A lone histidine sits among the strands that form the site examined here, on the small subunit of acetolactate synthase from Tamilnaduibacter salinus. The binder is an antibody Fv, with each chain numbered sequentially. Every structure and effect described comes from computer prediction rather than measurement.

Target: MTEFGHQHRFHCIMQDEPAAMERLCQVVRVRGFRLEALAMGRDAGRLTLAFTATGQRSPAMLQSQLEKLISVESVTCAPPESARQTA

Starting antibody: VH: QVQLVQSGGEVKKPGASVKVSCKASGYTFTDHYISWVRQAPGQGLEWMGWIDPDDGDTNYEQKFQGRVTMTTDTSTGTAYMELRSLTSDDTAVYYCARDLEFYFGGEYTYVLVVWGQGTTVTVSS VL: DIQLTQSPDSLAVSLGERATINCKSSQSLYNKNTLLNELAWYQQKPGQPPKLLIYWAEFRQSGVPDRFSGSGSGTDFTLTISSLQAEDVAVYYCQQYSSSPPTFGGGTKVDIK

The two are predicted to dock like this:
């Protein structure tokens, strides 16, 4: 847990159009999350984003808000670190 | 949709060369790297190199350096891989594959999102 | 070069049961700038090209069923098929893209028991 809450990893597919990235970042900020890291790529005219955000609010709420953006095709949140343990 | 369609299979003798084509469609050809990957019969996957269609820059795996030439024709959206001085060890299925273009992180990613159907090259004496 | 070691080499699993495939890297695949692990998983059915399933160790490519999941960090990674289906019979490859050249694991063949 960081001073800003828990870390959450998101994967987002969105249309590559003007201000799409800026609108996503604005939603993250307005909903009370801090953007910690972001990787962005393109896949045939779509933006594929993986980003880490910290916050005390529900990641499901952030996912729901991002899904409302016209440019966003999909959002998923990676499972907590404990679900990734093997052996 | 997004497709990579490769040229047909070839039978070659040792010492010859082969040039495989890979026709891309459904996306802006110059926005993505094309990698070439081969697979010997019953074996795993081996990365050969990539080409950036935007400027023609290439990066070849060490073992192919000097034997491979990758080129593109942006007017047709086609990538080519030529492998010279063939031996029986070069018998394989050769794939072209298009990457996921990354803008952040500093390293090229080699995430191969779309693959061609493969081109079988058989080298026999 | 970064070496990837997959285990097991082959695996037989009953329909509807869980299949677990491991991939171990000779070096960490964690990117401290992106906070992501640079590992992908591919499925290859006989006579077909590989198909991308997972990238960044844990994110499914579009169109991949949610029974496929990836996990792990650093050097140890896992692909899990939560409920094996008949169409999942294939060879599975992990691939690192943390450094050039990208390298693949030796593959894990999954069959129905």
């Amino acid at each position: 847990m960081t001073e800003f809450g828990h870390q959450h990893r998101f994967h987002c597919i969105m249309q590559d159009e003007p201000a799409a990235m800026e609108r996503l970042c604005q939603v993250v900020r307005v909903r009370g999350f801090r953007l910690e890291a972001l990787a962005m790529g393109r896949d045939a005219g779509r933006l594929t984003l993986a980003f880490t955000a910290t916050g005390q609010r529900s990641p499901a709420m952030l996912q729901s808000q991002l899904e409302k953006l016209i440019s966003v095709e999909s959002v998923t949140c990676a499972p907590p670190e404990s679900a990734r343990q093997t052996a | 949709q997004v497709q990579l369609v490769q040229s047909g299979g070839e039978v070659k003798k040792p010492g010859a060369s082969v040039k495989v084509s890979c026709k891309a469609s459904g996306y802006t050809f110059t926005d993505h790297y094309i990698s070439w990957v081969r697979q010997a019969p019953g074996q795993g996957l081996e990365w050969m190199g990539w080409i950036d269609p935007d400027d023609g820059d290439t990066n070849y795996e060490q073992k192919f350096q000097g034997r491979v030439t990758m080129t593109t024709d942006t007017s047709t959206g086609t990538a080519y891989m030529e492998l010279r001085s063939l031996t029986s060890d070069d018998t394989a299925v050769y794939y072209c594959a298009r990457d996921l273009e990354f803008y952040f992180g500093g390293e090229y990613t080699y995430v191969l999102v779309v693959w061609g159907q493969g081109t079988t090259v058989t080298v026999s004496s | 070069d970064i070496q990837l070691t997959q285990s097991p080499d082959s695996l037989a699993v009953s329909l509807g049961e869980r299949a677990t495939i491991n991939c171990k890297s000779s070096q960490s695949l964690y990117n401290k700038n992106t906070l992501l692990n640079e590992l992908a998983w591919y499925q290859q059915k006989p006579g077909q090209p590989p198909k991308l399933l997972i990238y960044w160790a844990e994110f499914r490519q579009s169109g991949v069923p949610d029974r496929f999941s990836g996990s792990g960090s650093g050097t140890d990674f896992t692909l899990t098929i939560s409920s094996l289906q008949a169409e999942d019979v294939a060879v599975y490859y992990c691939q690192q893209y943390s450094s050039s050249p990208p390298t693949f694991g030796g593959g894990t063949k999954v069959d129905i028991k």

Each variant is compared with its parent, the best design so far.

Heavy-chain R98 forms a salt bridge with target D43, and F104 rests against target L38 and M40. Is heavy-chain R98E/F104H predicted to at least match the parent? No, it falls far short, with no reliable placement on the target. Glutamate may repel D43, and histidine offers less hydrophobic surface, but their effects cannot be separated.

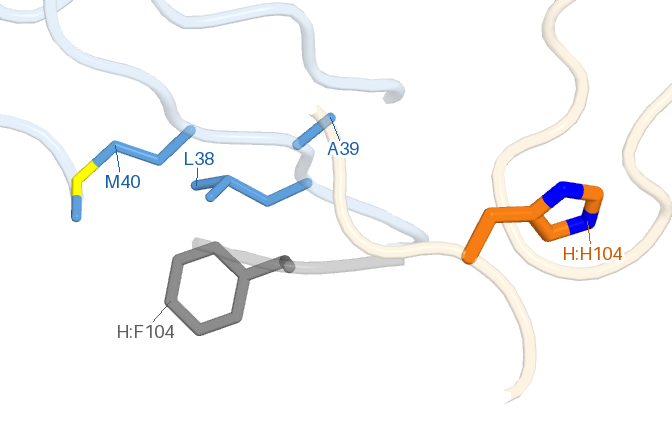
Heavy-chain F104H is laid onto the parent's pose near target L38, A39 and M40, with the old side chain gray, the new orange and the target blue. Dashes in these pictures mark polar contacts in a single prediction; a bond that most other predictions lack is treated as absent in the text.

Heavy-chain D99 has no lasting target contact. Y103 pairs backbones with target M40, touches M40 and R42, and hydrogen-bonds to R42. What does heavy-chain D99N/Y103W do to predicted engagement? It probably strengthens it, and becomes the parent. W103 keeps only the backbone bond, while N99 makes no steady contact. Heavy-chain H32 shifts its hydrogen bond from target A44 to the R42 backbone, E101 loses its backbone bond to R42, and F102 gains target T48. This rearrangement may help, though neither mutation earns individual credit.

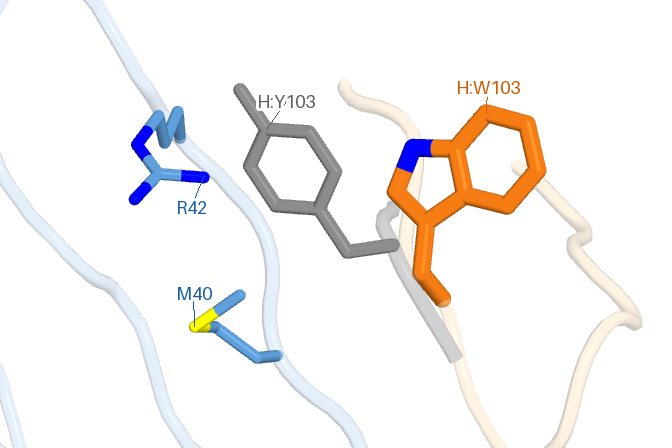
Heavy-chain Y103W is shown with target M40 and R42.

Heavy-chain E101 grazes target M40, G41 and R42, while light-chain W56 covers target A39 and A50. Which is predicted to bind more tightly, the parent or heavy-chain E101I with light-chain W56L? The parent, by far. The variant finds no convincing fit. Leucine may cover the small alanines less well than a broad ring, though E101I could also contribute.

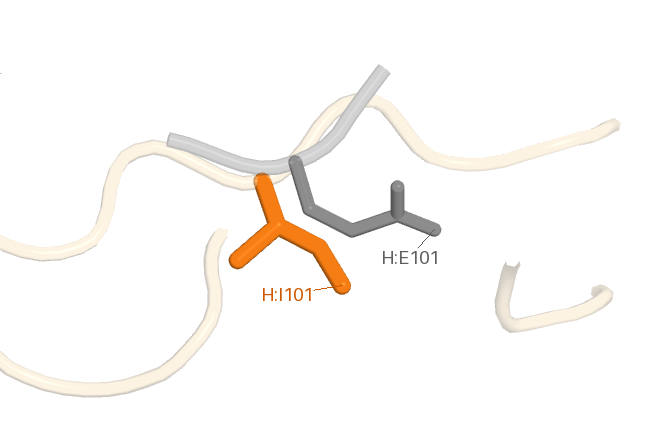
Heavy-chain E101I is shown with no target residue close enough to draw.

Heavy-chain Y27 has no steady contact, W103 bonds to the target M40 backbone, and V113 brushes target D43. Does heavy-chain Y27M/W103I/V113R hold the parent's predicted standard? No, it falls well below, and its position is uncertain. Isoleucine could still make a backbone bond, so the old contacts do not explain this.

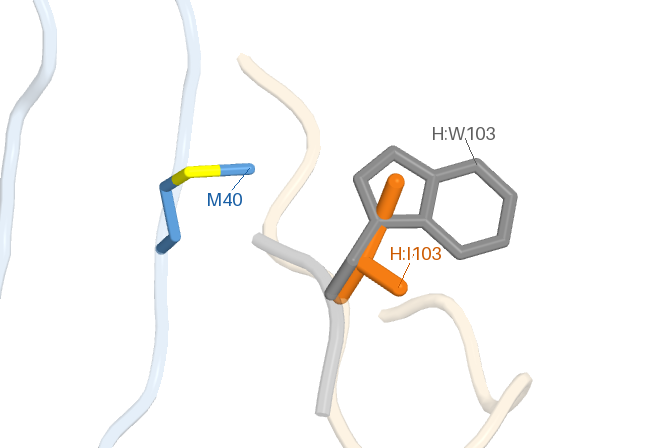
Heavy-chain W103I is shown with target M40.

Heavy-chain L100 lies against target D43 and T48, and W103 pairs backbones with target M40. What should heavy-chain L100Q/W103Y do to engagement? Stronger engagement is predicted, making this the parent. Q100 hydrogen-bonds to the target R42 backbone and Y103 keeps the M40 bond, although heavy-chain F102 leaves M40 and light-chain F59 leaves target A50. An amide plausibly suits this polar spot, but the restored tyrosine may share the credit.

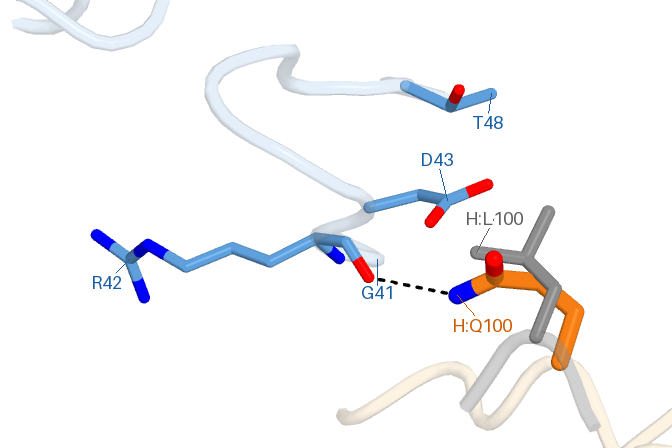
Heavy-chain L100Q is shown with target G41, R42, D43 and T48.

Heavy-chain R98 still bridges to target D43, and Y103 bonds to the target M40 backbone. Which has the higher predicted affinity, heavy-chain R98K/Y103W or the parent? The parent. Both interactions survive, and heavy-chain H32 even gains a hydrogen bond to D43, so the contacts leave the decline unexplained. Lysine may hold aspartate less well than arginine's forked tip does.

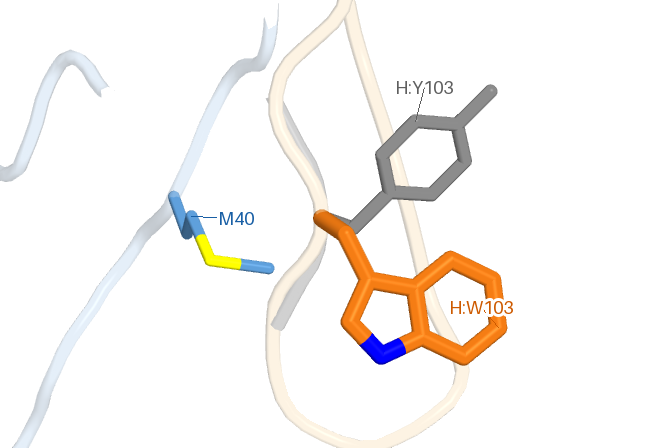
Heavy-chain Y103W is shown beside target M40.

Light-chain L35 touches target A37 and T52, while E38 has no regular contact. Is light-chain L35R/E38D expected to be at least as good as the parent? Yes, it roughly matches it, and the parent stays. R35 forms a salt bridge with target E36 and a hydrogen bond with target Q7. D38 makes no steady contact, and light-chain W56 gains target H11. The polar gains may simply offset the lost packing.

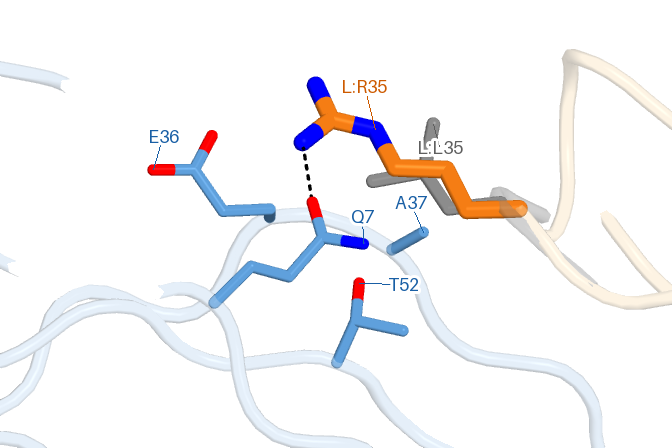
Light-chain L35R is shown with target Q7, E36, A37 and T52.

Heavy-chain R98 pairs with target D43, and light-chain L35 meets target A37 and T52. How does heavy-chain R98K with light-chain L35I affect predicted engagement? It probably weakens it greatly, leaving no dependable pose. Lysine kept the salt bridge earlier, so isoleucine's branching near the backbone may be an added burden.

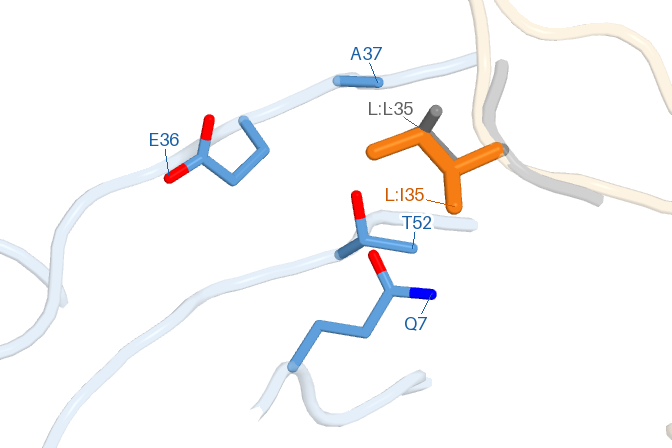
Light-chain L35I is shown with target Q7, E36, A37 and T52.

Heavy-chain R98, Y103 and F104 contact target D43, the M40 backbone and A39, respectively. Is the parent or heavy-chain R98K/Y103N/F104W the tighter predicted binder? The parent, by a wide margin. The variant cannot be placed with confidence. Removing one ring and enlarging its neighbor may distort CDR-H3, with R98K again a possible contributor.

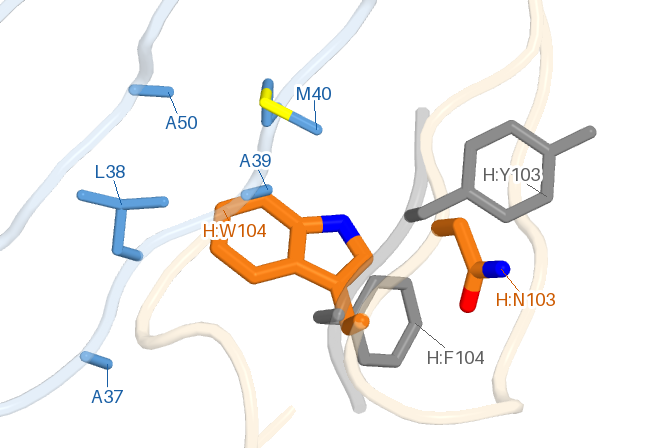
Heavy-chain Y103N/F104W is laid onto the parent's pose near target L38, A39 and M40.

Heavy-chain E101 skims target M40 and G41, and light-chain N37 has no stable contact. Does heavy-chain E101N with light-chain N37T keep up with the parent in the prediction? No, it lags far behind, without a credible fit. Such sparse contacts do not explain the loss, which may involve loop shape.

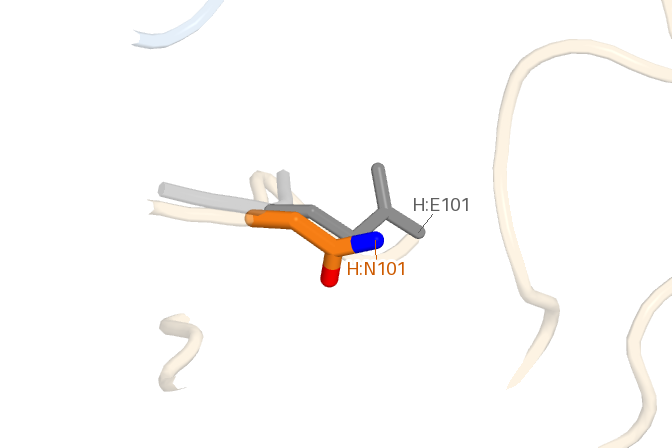
Heavy-chain E101N is shown with no target residue within drawing range.

Heavy-chain E101 only grazes target M40 and G41, while light-chain framework residue Y55 leans on target H11 and hydrogen-bonds to it. What is expected of heavy-chain E101R with light-chain Y55K? Probably much weaker engagement, with no settled pose. The added positive charge may be unwelcome at a site containing target R9 and R42.

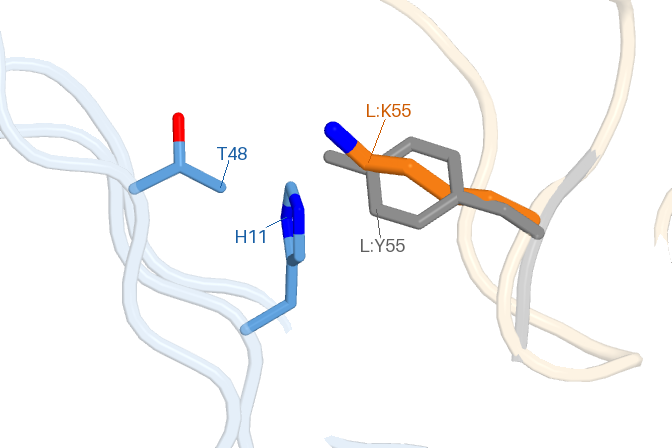
Light-chain Y55K is laid onto the parent's pose near target H11 and T48.

Heavy-chain F102 rests on target G41 and T48, and light-chain Y55 engages target H11. Which is modelled to bind better, heavy-chain F102L with light-chain Y55H, or the parent? The parent, by a long way. The variant's placement is unreliable. Leucine may lose the ring's flat fit, or histidine may be too polar at position 55.

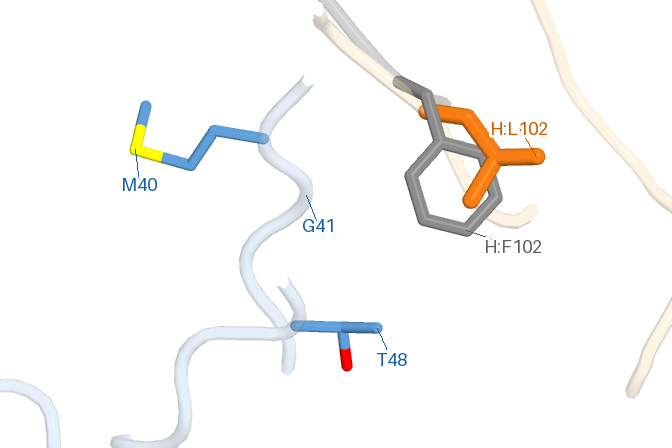
Heavy-chain F102L is laid onto the parent's pose near target M40, G41 and T48.

Heavy-chain Q100 bonds to the target R42 backbone, light-chain N33 brushes target A37, and light-chain W56 covers target A39 and A50. Can heavy-chain Q100W with light-chain N33A/W56Y equal the parent's predicted binding? No, it misses badly, and no clear pose emerges. Tryptophan may crowd position 100, while tyrosine may cover the alanines less fully.

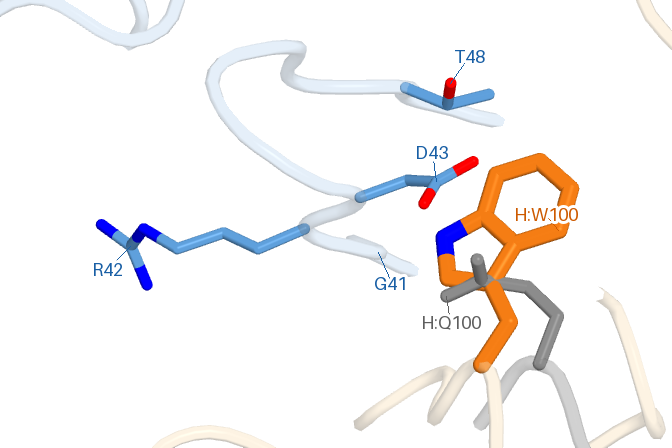
Heavy-chain Q100W is shown with target G41, R42, D43 and T48.

Light-chain N33 grazes target A37, while E58 lies against target R9 and A78 and forms a salt bridge with R9. What is the predicted consequence of light-chain N33Y/E58D? Probably weaker engagement. Y33 still only grazes A37, and D58 keeps the bridge but loses the packing. Light-chain Y55 also loses target H11, and F59 loses R9. The shorter acid may seat CDR-L2 less snugly.

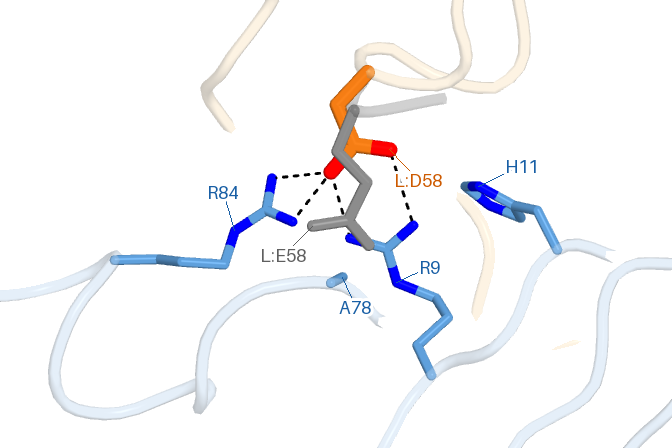
Light-chain E58D is shown with target R9, H11, A78 and R84.

Heavy-chain H32 skims target R42 and D43, heavy-chain Q100 bonds to the R42 backbone, and light-chain L36 touches target R9 and A50. Does predicted binding favor the parent or heavy-chain H32R/Q100N with light-chain L36D? The parent, strongly. The variant has no trustworthy placement. Aspartate may be costly to bury against A50, and asparagine may not reach R42.

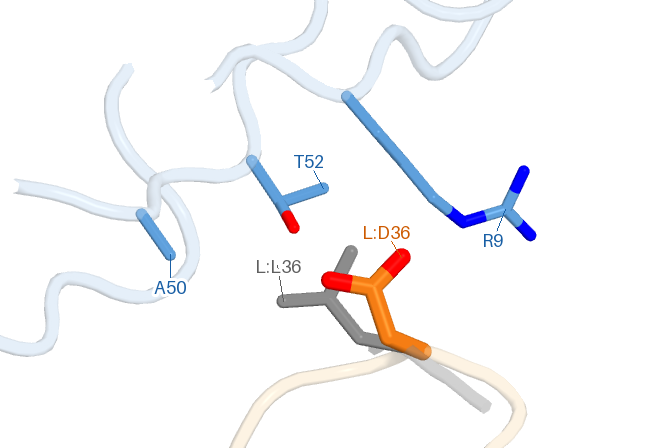
Light-chain L36D is shown with target R9, A50 and T52.

Heavy-chain E107 has no steady contact, light-chain N33 brushes target A37, and light-chain Y55 touches and hydrogen-bonds to target H11. Does heavy-chain E107G with light-chain N33Q/Y55L meet the parent's predicted standard? Yes, it surpasses it and is kept. G107 makes no lasting contact, Q33 grazes A37, and L55 only brushes H11, so that hydrogen bond appears dispensable. Light-chain T34 gains a backbone hydrogen bond to target T52 and F59 reaches target T76, while heavy-chain F102 leaves target G41. A small reseating may explain the gain.

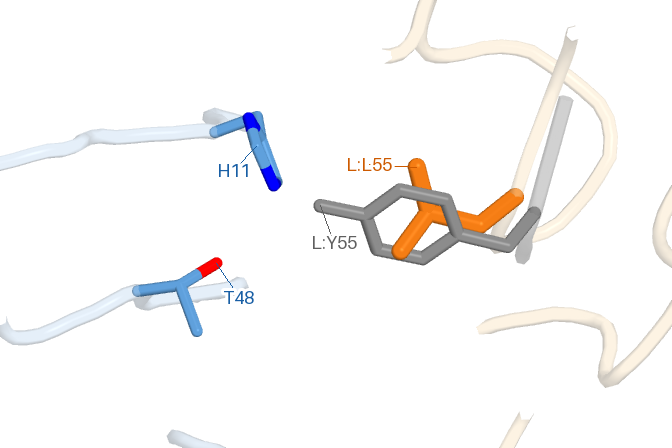
Light-chain Y55L is shown with target H11 and T48.

This last variant is the best overall, predicted to be far better than the start, with a confidently modelled interface. It carries heavy-chain D99N/L100Q/E107G and light-chain N33Q/Y55L.

Final antibody: VH: QVQLVQSGGEVKKPGASVKVSCKASGYTFTDHYISWVRQAPGQGLEWMGWIDPDDGDTNYEQKFQGRVTMTTDTSTGTAYMELRSLTSDDTAVYYCARNQEFYFGGGYTYVLVVWGQGTTVTVSS VL: DIQLTQSPDSLAVSLGERATINCKSSQSLYNKQTLLNELAWYQQKPGQPPKLLILWAEFRQSGVPDRFSGSGSGTDFTLTISSLQAEDVAVYYCQQYSSSPPTFGGGTKVDIK

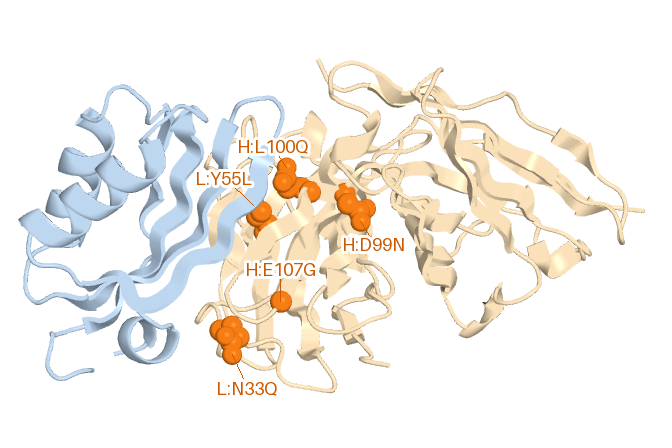
The final complex shows the target pale blue, the binder pale orange and side chains that differ from the start as orange spheres.

The predictions favor a salt bridge at each side of the site: heavy-chain R98 with target D43, and light-chain E58 with target R9. Between them, they favor backbone recognition, with heavy-chain Q100 bonding to target R42, heavy-chain Y103 to target M40, and light-chain T34 to target T52.

The strand faces appear to want rings and leucines. Heavy-chain F102 and F104 cover target T48 and A39. Light-chain W56 covers target A39 and A50, L36 meets R9 and A50, and F59 spans R9, F10, H11, T76 and A78. Light-chain position 35 accepts leucine or arginine, and position 55 accepts leucine or tyrosine.

Although mutations were tested in combination, the predictions discourage replacing heavy-chain R98 or E101, resizing the rings at heavy-chain 102 and 104 or light-chain 56, shortening light-chain E58, and putting charge at light-chain 36 or 55.